The surface this nanobody covers is a helix and the neighbouring strands of a ribonuclease P protein component from the Parcubacteria group. It combines aromatic and aliphatic side chains with basic ones. Any effect on binding described here is a computed prediction, as is every structure; nothing has been measured.

Target sequence: MLKKTERLNRAAFSTYFASGKRTHGTYLTIITAPAETLLSSVVVGKKVSKKAPTRNSIKRRIYAQLETLAKKVGYTGVVIIIAKPDTAKLSRKDFQKAIEGELGRVIN

Starting nanobody: QVQLVETGGGLVQPGGSLRLSCTASGFTGEIEAMTWYRQAPGKQRELVAVIIIIVDETNYTDSVRGRFTISRDNTKNMVYLQMNSLKPEDTAVYYCNVGGSDSWGQGTQVTVSS

The two are predicted to dock like this:
Amino acid sequence: MLKKTERLNRAAFSTYFASGKRTHGTYLTIITAPAETLLSSVVVGKKVSKKAPTRNSIKRRIYAQLETLAKKVGYTGVVIIIAKPDTAKLSRKDFQKAIEGELGRVIN
Amino acid sequence: QVQLVETGGGLVQPGGSLRLSCTASGFTGEIEAMTWYRQAPGKQRELVAVIIIIVDETNYTDSVRGRFTISRDNTKNMVYLQMNSLKPEDTAVYYCNVGGSDSWGQGTQVTVSS
């Protein structure tokens, strides 16, 4: 079972969200900060989809790709991923490639 | 090019209230969050409150939780900080910011003194 507990608490999330380093892509904004472990959060707002099941599916898929990549390279740090509205327009295959590409710019 | 203008500060007695306002302009793209920070003399700027627009959530540093309320005007790029039950330790210059901007306004001075 993949670990879900590498998530930020509410106060830490707000701090890093406000002040972390931003990398902007077509489909994601990625906020990073130094940390000794991987601490992550994926944000999918209602502008991406008004349907909660759709937002949750996008969130799960991004988490899975992040965990795979972070394990591969041994990445540590805070990673907050904000999905942009256009993520909902991607096919399943194009989604995987686009997210992999944008995460790879930061998680390396 | 981001411009931030803070207003509403002043001198108030302990237990009093103030309402701060912030106007943000000159930004491009979508604002993900708007924040209030404060800086007391001799201290580093600290986060006070954030409104995370894309998920419609607010959060506060522990020392102001229950006393301060951040809000925004949905039709404007304005953010407010309602400050109730003010204490001398709330004395600081208050600044607003849009998520991750390197631009800062002049701030607005809040002084809580009897």

Numbering runs sequentially along each chain, without an antibody scheme. The target's helix presents Arg10, Phe13, Ser14, Phe17 and Ala18, its strands carry Arg22, His24, Thr29, Val43 and Ile82, and Lys47 lies in a loop. At the start, binder Glu32, Ala33, Ile52 and Ile54 surround target Phe17, while binder Glu30 and Glu32 form salt bridges with Lys47 and Arg22 respectively. Each mutant is compared with the parent sequence, the best design up to that point.

The first mutant combines Ile52Tyr, Ile54Val and Gly100Ser, and their predicted effect is to weaken binding greatly. In the parent, CDR2 Ile52 lies against target Phe13 and Phe17, Ile54 reaches Phe17, Val43 and Ile82, and CDR3 Gly100 makes a backbone hydrogen bond with Ala18. The mutant cannot be placed reliably on the target. Crowding by tyrosine or serine is plausible, but no single change can be blamed.

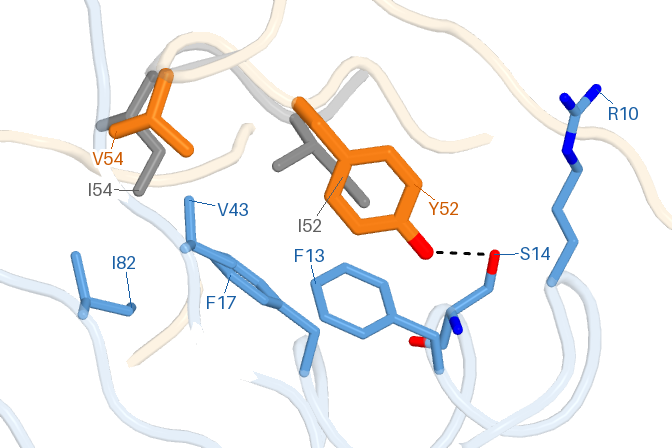
Ile52Tyr and Ile54Val near target Phe13, Phe17, Val43 and Ile82, with old side chains gray, new ones orange and target residues blue. In every panel, a dashed line is a polar contact in that particular model; some don't hold up in repeat predictions, and the text doesn't count them.

Thr58Ile gives about the same predicted affinity. This CDR2 threonine only grazes target Arg10, and isoleucine finds no lasting partner. Nearby, binder Ile52 takes over from Val50 against Ser14, Ile54 loses Ile82, and Asn59 loses its hydrogen bond to the Arg10 backbone. The reshuffle brings no net benefit, so the parent stays.

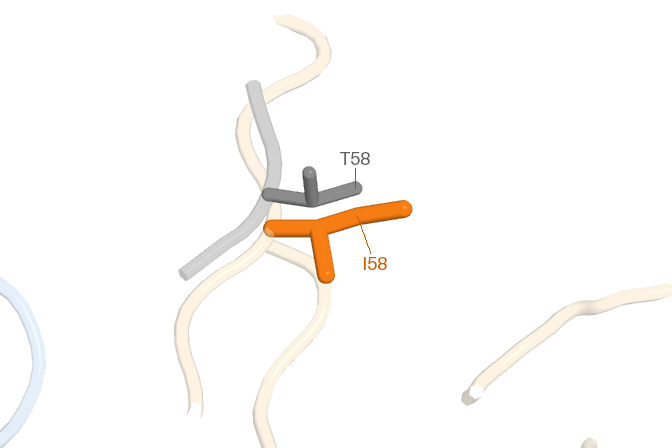
Thr58Ile, with no target residue close enough to draw.

With Gly29Tyr and Glu57Phe, the binder is predicted to outperform the parent sequence. Neither original residue holds a steady contact. Now Tyr29 in CDR1 rests against target His24, Phe57 in CDR2 meets Arg10 and Phe13, and binder Val55 gains Val43. Aromatic rings suit these partners, offering broad faces to other rings and to arginine. Both changes are carried forward, though their separate shares are unknown.

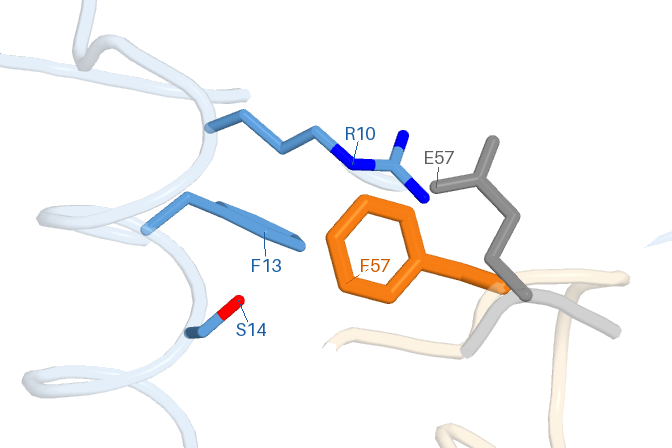
Glu57Phe beside target Arg10, Phe13 and Ser14.

Ala33Phe is expected to weaken binding severely. The CDR1 alanine sits directly against target Phe17, and with phenylalanine there, no dependable binding arrangement emerges. The likely reason is that a space suited to a methyl group cannot hold a ring.

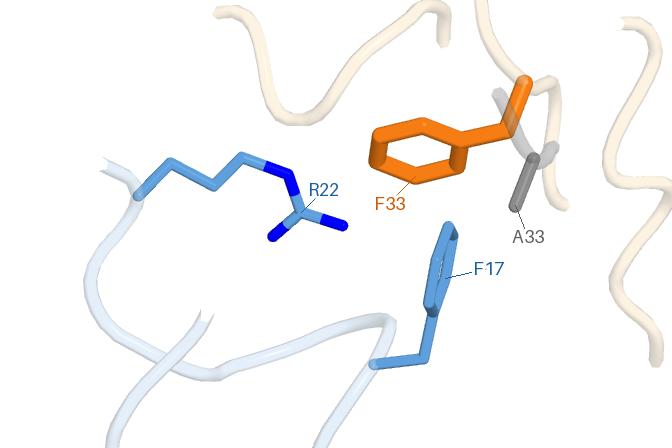
Ala33Phe beside target Phe17 and Arg22.

The mutant with Glu32Trp, Thr35Asn and Phe57Glu shows a large predicted loss of affinity. In the parent, binder Glu32 touches Phe17 and Ile82, pairs with Arg22 and hydrogen-bonds to Thr29; Thr35 meets Ala18, and Phe57 covers Arg10 and Phe13. The mutant's position on the target is uncertain. Losing the acid, altering the Ala18 contact and removing the ring could each contribute.

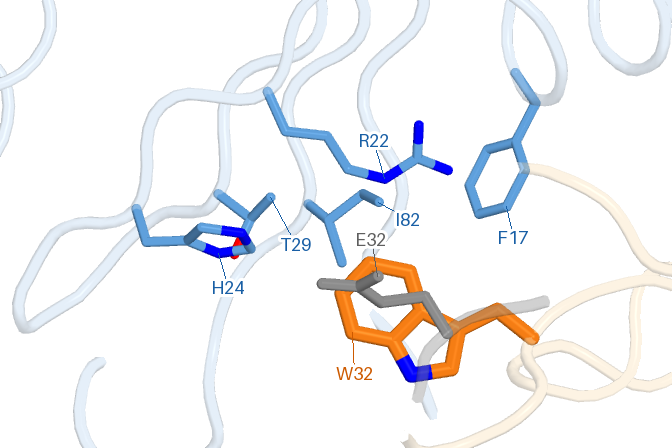
Glu32Trp among target Phe17, Arg22, His24, Thr29 and Ile82.

With Ile54Val alone, the modelled binder performs like the parent sequence, which is retained. The shorter side chain gives up target Val43 but keeps Ile82, so the extra carbon appears dispensable. This suggests that the first mutant's loss involves Ile52Tyr or Gly100Ser, although the background differs.

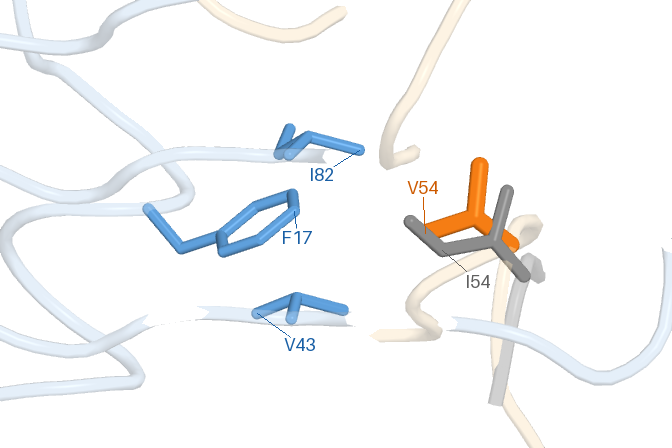
Ile54Val near target Phe17, Val43 and Ile82.

Ala33Ser strengthens predicted binding and joins the parent sequence. Serine touches target Phe17 as alanine does, while binder Gly99 loses a backbone hydrogen bond to Arg22. These contacts do not account for the gain, though serine is small enough to suit a site that seems cramped.

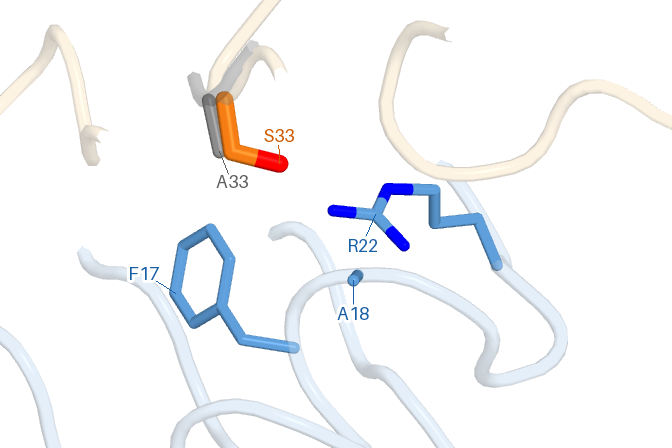
Ala33Ser near target Phe17, Ala18 and Arg22.

Ser33Gly lowers the computed affinity. Without a side chain, the position hardly reaches target Phe17. Binder Val50 picks up a contact with that ring and Glu32 gains a hydrogen bond to Thr29, apparently without compensating. Position 33 seems to need a small side chain to fill the space, so serine stays.

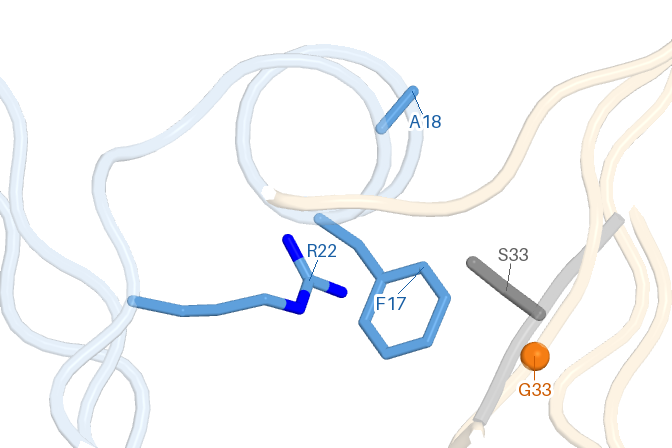
Ser33Gly near target Phe17, Ala18 and Arg22.

Carrying Glu32Asp, Phe57Arg and Gly100Asn, the binder is predicted to underperform the parent sequence. Asp32 preserves the contacts with target Phe17, Ile82 and Arg22. Asn100 hydrogen-bonds to the backbone of Ser19 and Gly20, in a region that glycine only skims in this parent. Arg57, however, loses Arg10 and Phe13, and other contacts shift, with binder Val55 leaving Val43 and Thr58 losing a backbone hydrogen bond to Arg10. Replacing a ring with a positive charge near Arg10 is a plausible cause, but it is not isolated here.

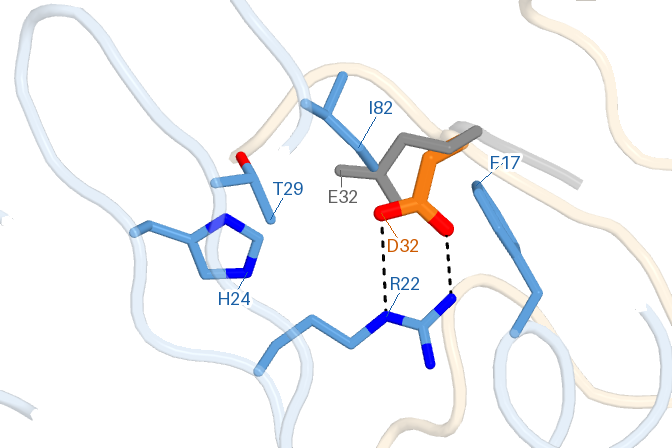
Glu32Asp among target Phe17, Arg22, His24, Thr29 and Ile82.

Together, Tyr29Val, Ile54Ser and Phe57Leu are expected to weaken binding sharply. They remove the rings facing target His24, Arg10 and Phe13, and put a small polar group where isoleucine meets Val43 and Ile82. No trustworthy complex results. Lost hydrophobic coverage is a reasonable inference, though it cannot be assigned to one site.

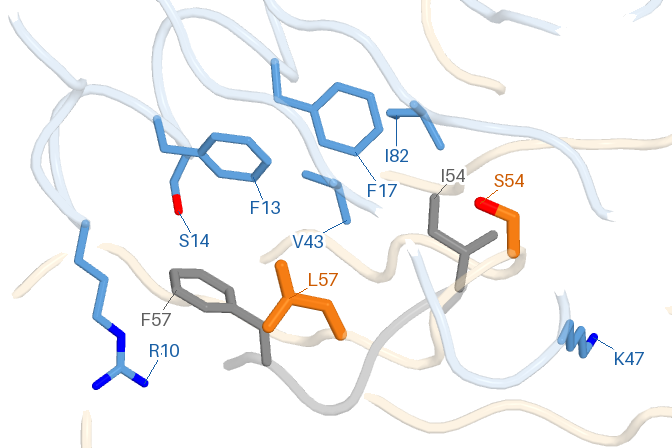
Ile54Ser and Phe57Leu near target Arg10, Phe13, Phe17, Val43 and Ile82.

Asn59Asp brings a steep drop in predicted affinity. The CDR2 asparagine hydrogen-bonds to target Ser14. Aspartate keeps a hydrogen bond there, touches both Ser14 and Arg10, and adds a salt bridge to Arg10, so the contacts do not explain the loss. One possibility is that a charge costs too much to strip of water at this spot.

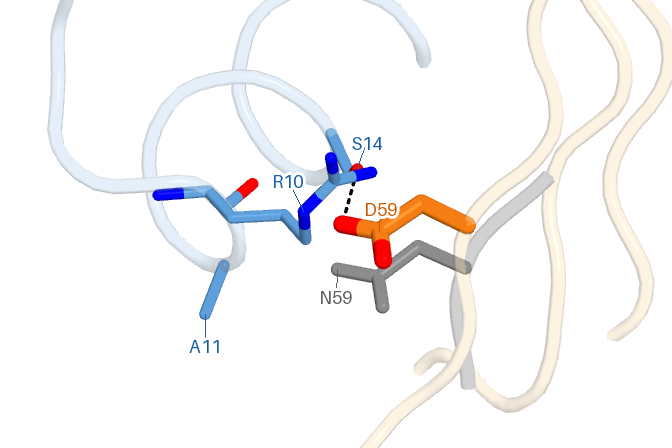
Asn59Asp near target Arg10, Ala11 and Ser14.

With Glu32Asp on its own, the binder is computed to beat the parent sequence, and the change is kept. Aspartate retains the salt bridge to target Arg22 and the contacts with Phe17 and Ile82. The partners are the same, so any explanation is tentative, but a shorter acid may pay less to be held in place. The earlier loss alongside Phe57Arg and Gly100Asn therefore points to one or both of those changes.

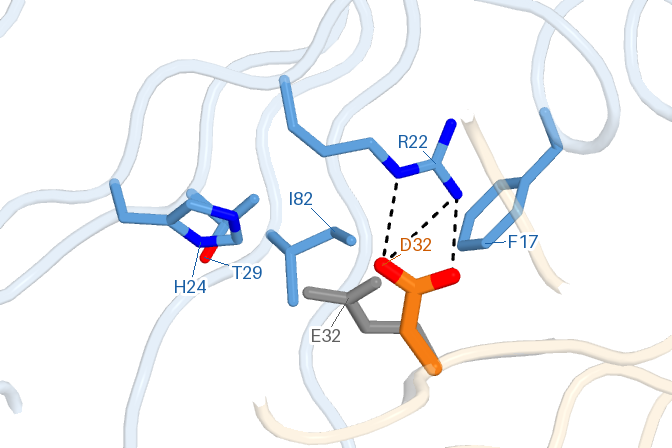
Glu32Asp on its own, near target Phe17, Arg22, His24, Thr29 and Ile82.

Glu30Pro leaves predicted binding essentially as it is, and is not adopted. Although this CDR1 glutamate pairs with target Lys47 in the starting design, it has no stable contact in the current parent, and neither does proline. The position appears tolerant.

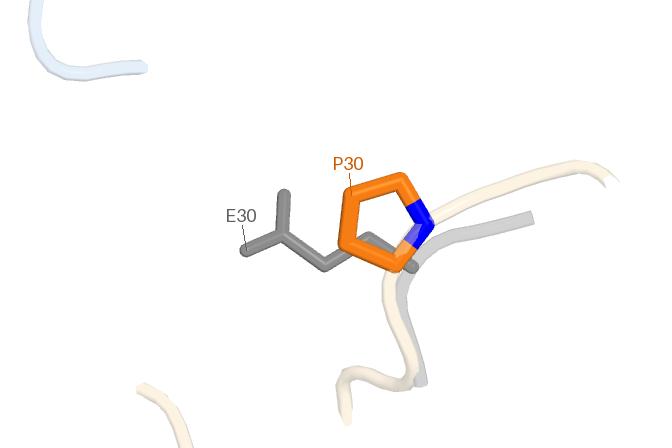
Glu30Pro, with no target residue near enough to show.

The combination of Ile53Val, Ile54Val and Ser101Asn yields a predicted gain in affinity, and all three are carried forward. Position 54 touches target Ile82 before and after, while position 53 in CDR2 and position 101 in CDR3 have no persistent target contact. Ile54Val alone is neutral in an earlier parent. An indirect effect on loop shape is possible, but the contacts reveal no cause.

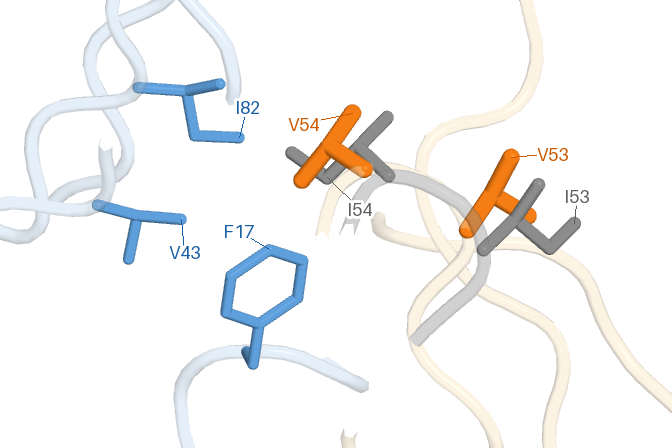
Ile54Val and Ile53Val near target Phe17, Val43 and Ile82.

With Asn59Val, the modelled binder falls far behind the parent sequence. Valine lies against target Arg10 and Ser14 but cannot make the side-chain hydrogen bond to Ser14. That cannot be the whole story at this position, since aspartate keeps a bond and also fares badly. Both results fit a preference for a neutral, polar amide.

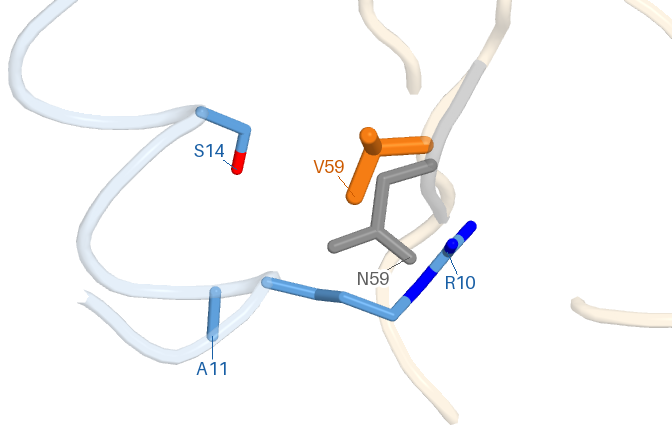
Asn59Val near target Arg10, Ala11 and Ser14.

Gly99Ala is predicted to weaken binding considerably. This CDR3 glycine brushes target Phe17, Ala18 and Arg22. Alanine presses against Arg22, while binder Gly100 loses its backbone hydrogen bond with Ala18 and Tyr29 loses His24. The added methyl probably disturbs the loop's close approach.

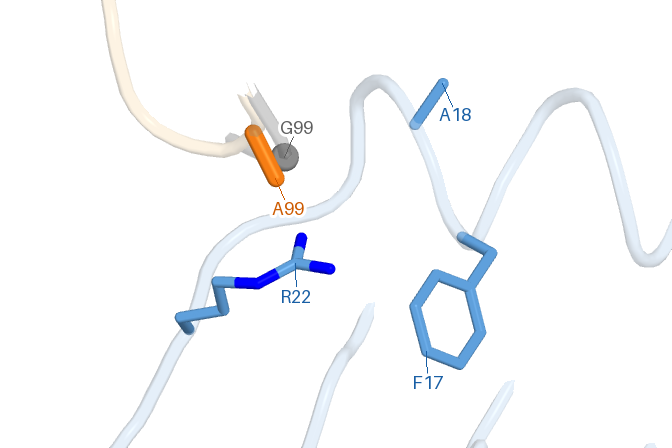
Gly99Ala near target Phe17, Ala18 and Arg22.

Thr35Arg causes a large loss of computed affinity. The CDR1 threonine fits against target Ala18, whereas the arginine mutant has no reliably modelled position. A long, positively charged side chain probably suits neither the close fit against the helix nor the basic Arg22 nearby.

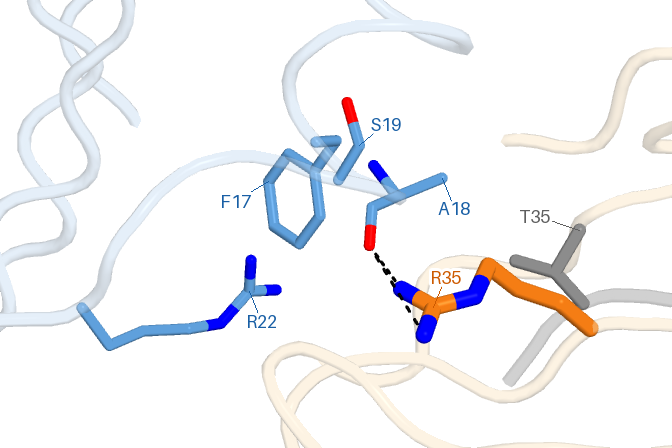
Thr35Arg near target Phe17, Ala18, Ser19 and Arg22.

The best design overall carries Gly29Tyr, Glu32Asp, Ala33Ser, Ile53Val, Ile54Val, Glu57Phe and Ser101Asn. It is predicted to bind far better than the start, and its interface is modelled with confidence.

Final nanobody: QVQLVETGGGLVQPGGSLRLSCTASGFTYEIDSMTWYRQAPGKQRELVAVIIVVVDFTNYTDSVRGRFTISRDNTKNMVYLQMNSLKPEDTAVYYCNVGGNDSWGQGTQVTVSS

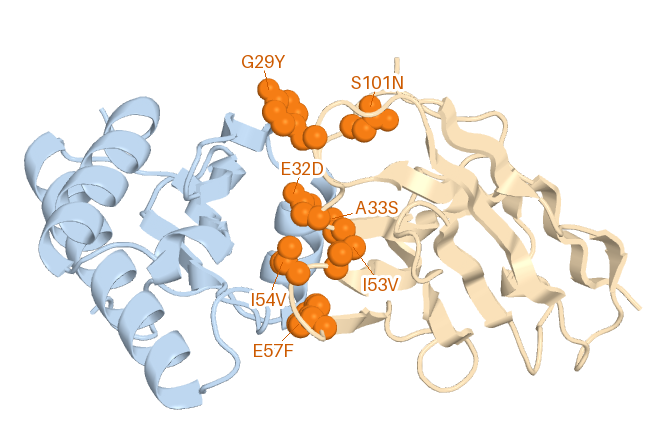
The whole final complex, with the target pale blue, the binder pale orange and side chains that differ from the start as orange spheres.

The predictions favor a close fit around target Phe17, with a short acid at binder position 32 to pair with Arg22, a small side chain at 33, preferably serine, and Ile52 spanning Phe13 and Phe17. Aliphatic residues at 54 and 55 cover Ile82 and Val43. Aromatic rings at 29 and 57, favored as a pair, extend the interface to His24, Arg10 and Phe13. Along the helix, the preferred design keeps Val50 and Asn59 at Ser14, the Thr58 backbone at Arg10, Thr35 at Ala18, and Gly99 beside the backbone bond from Gly100 to Ala18. Framework Lys76 remains near target Lys47, a possible repulsion that is untested. The predictions argue against bulk or glycine at 33, arginine at 35, even a methyl at 99, and aspartate or valine at 59, where an added salt bridge is no guarantee of a better design.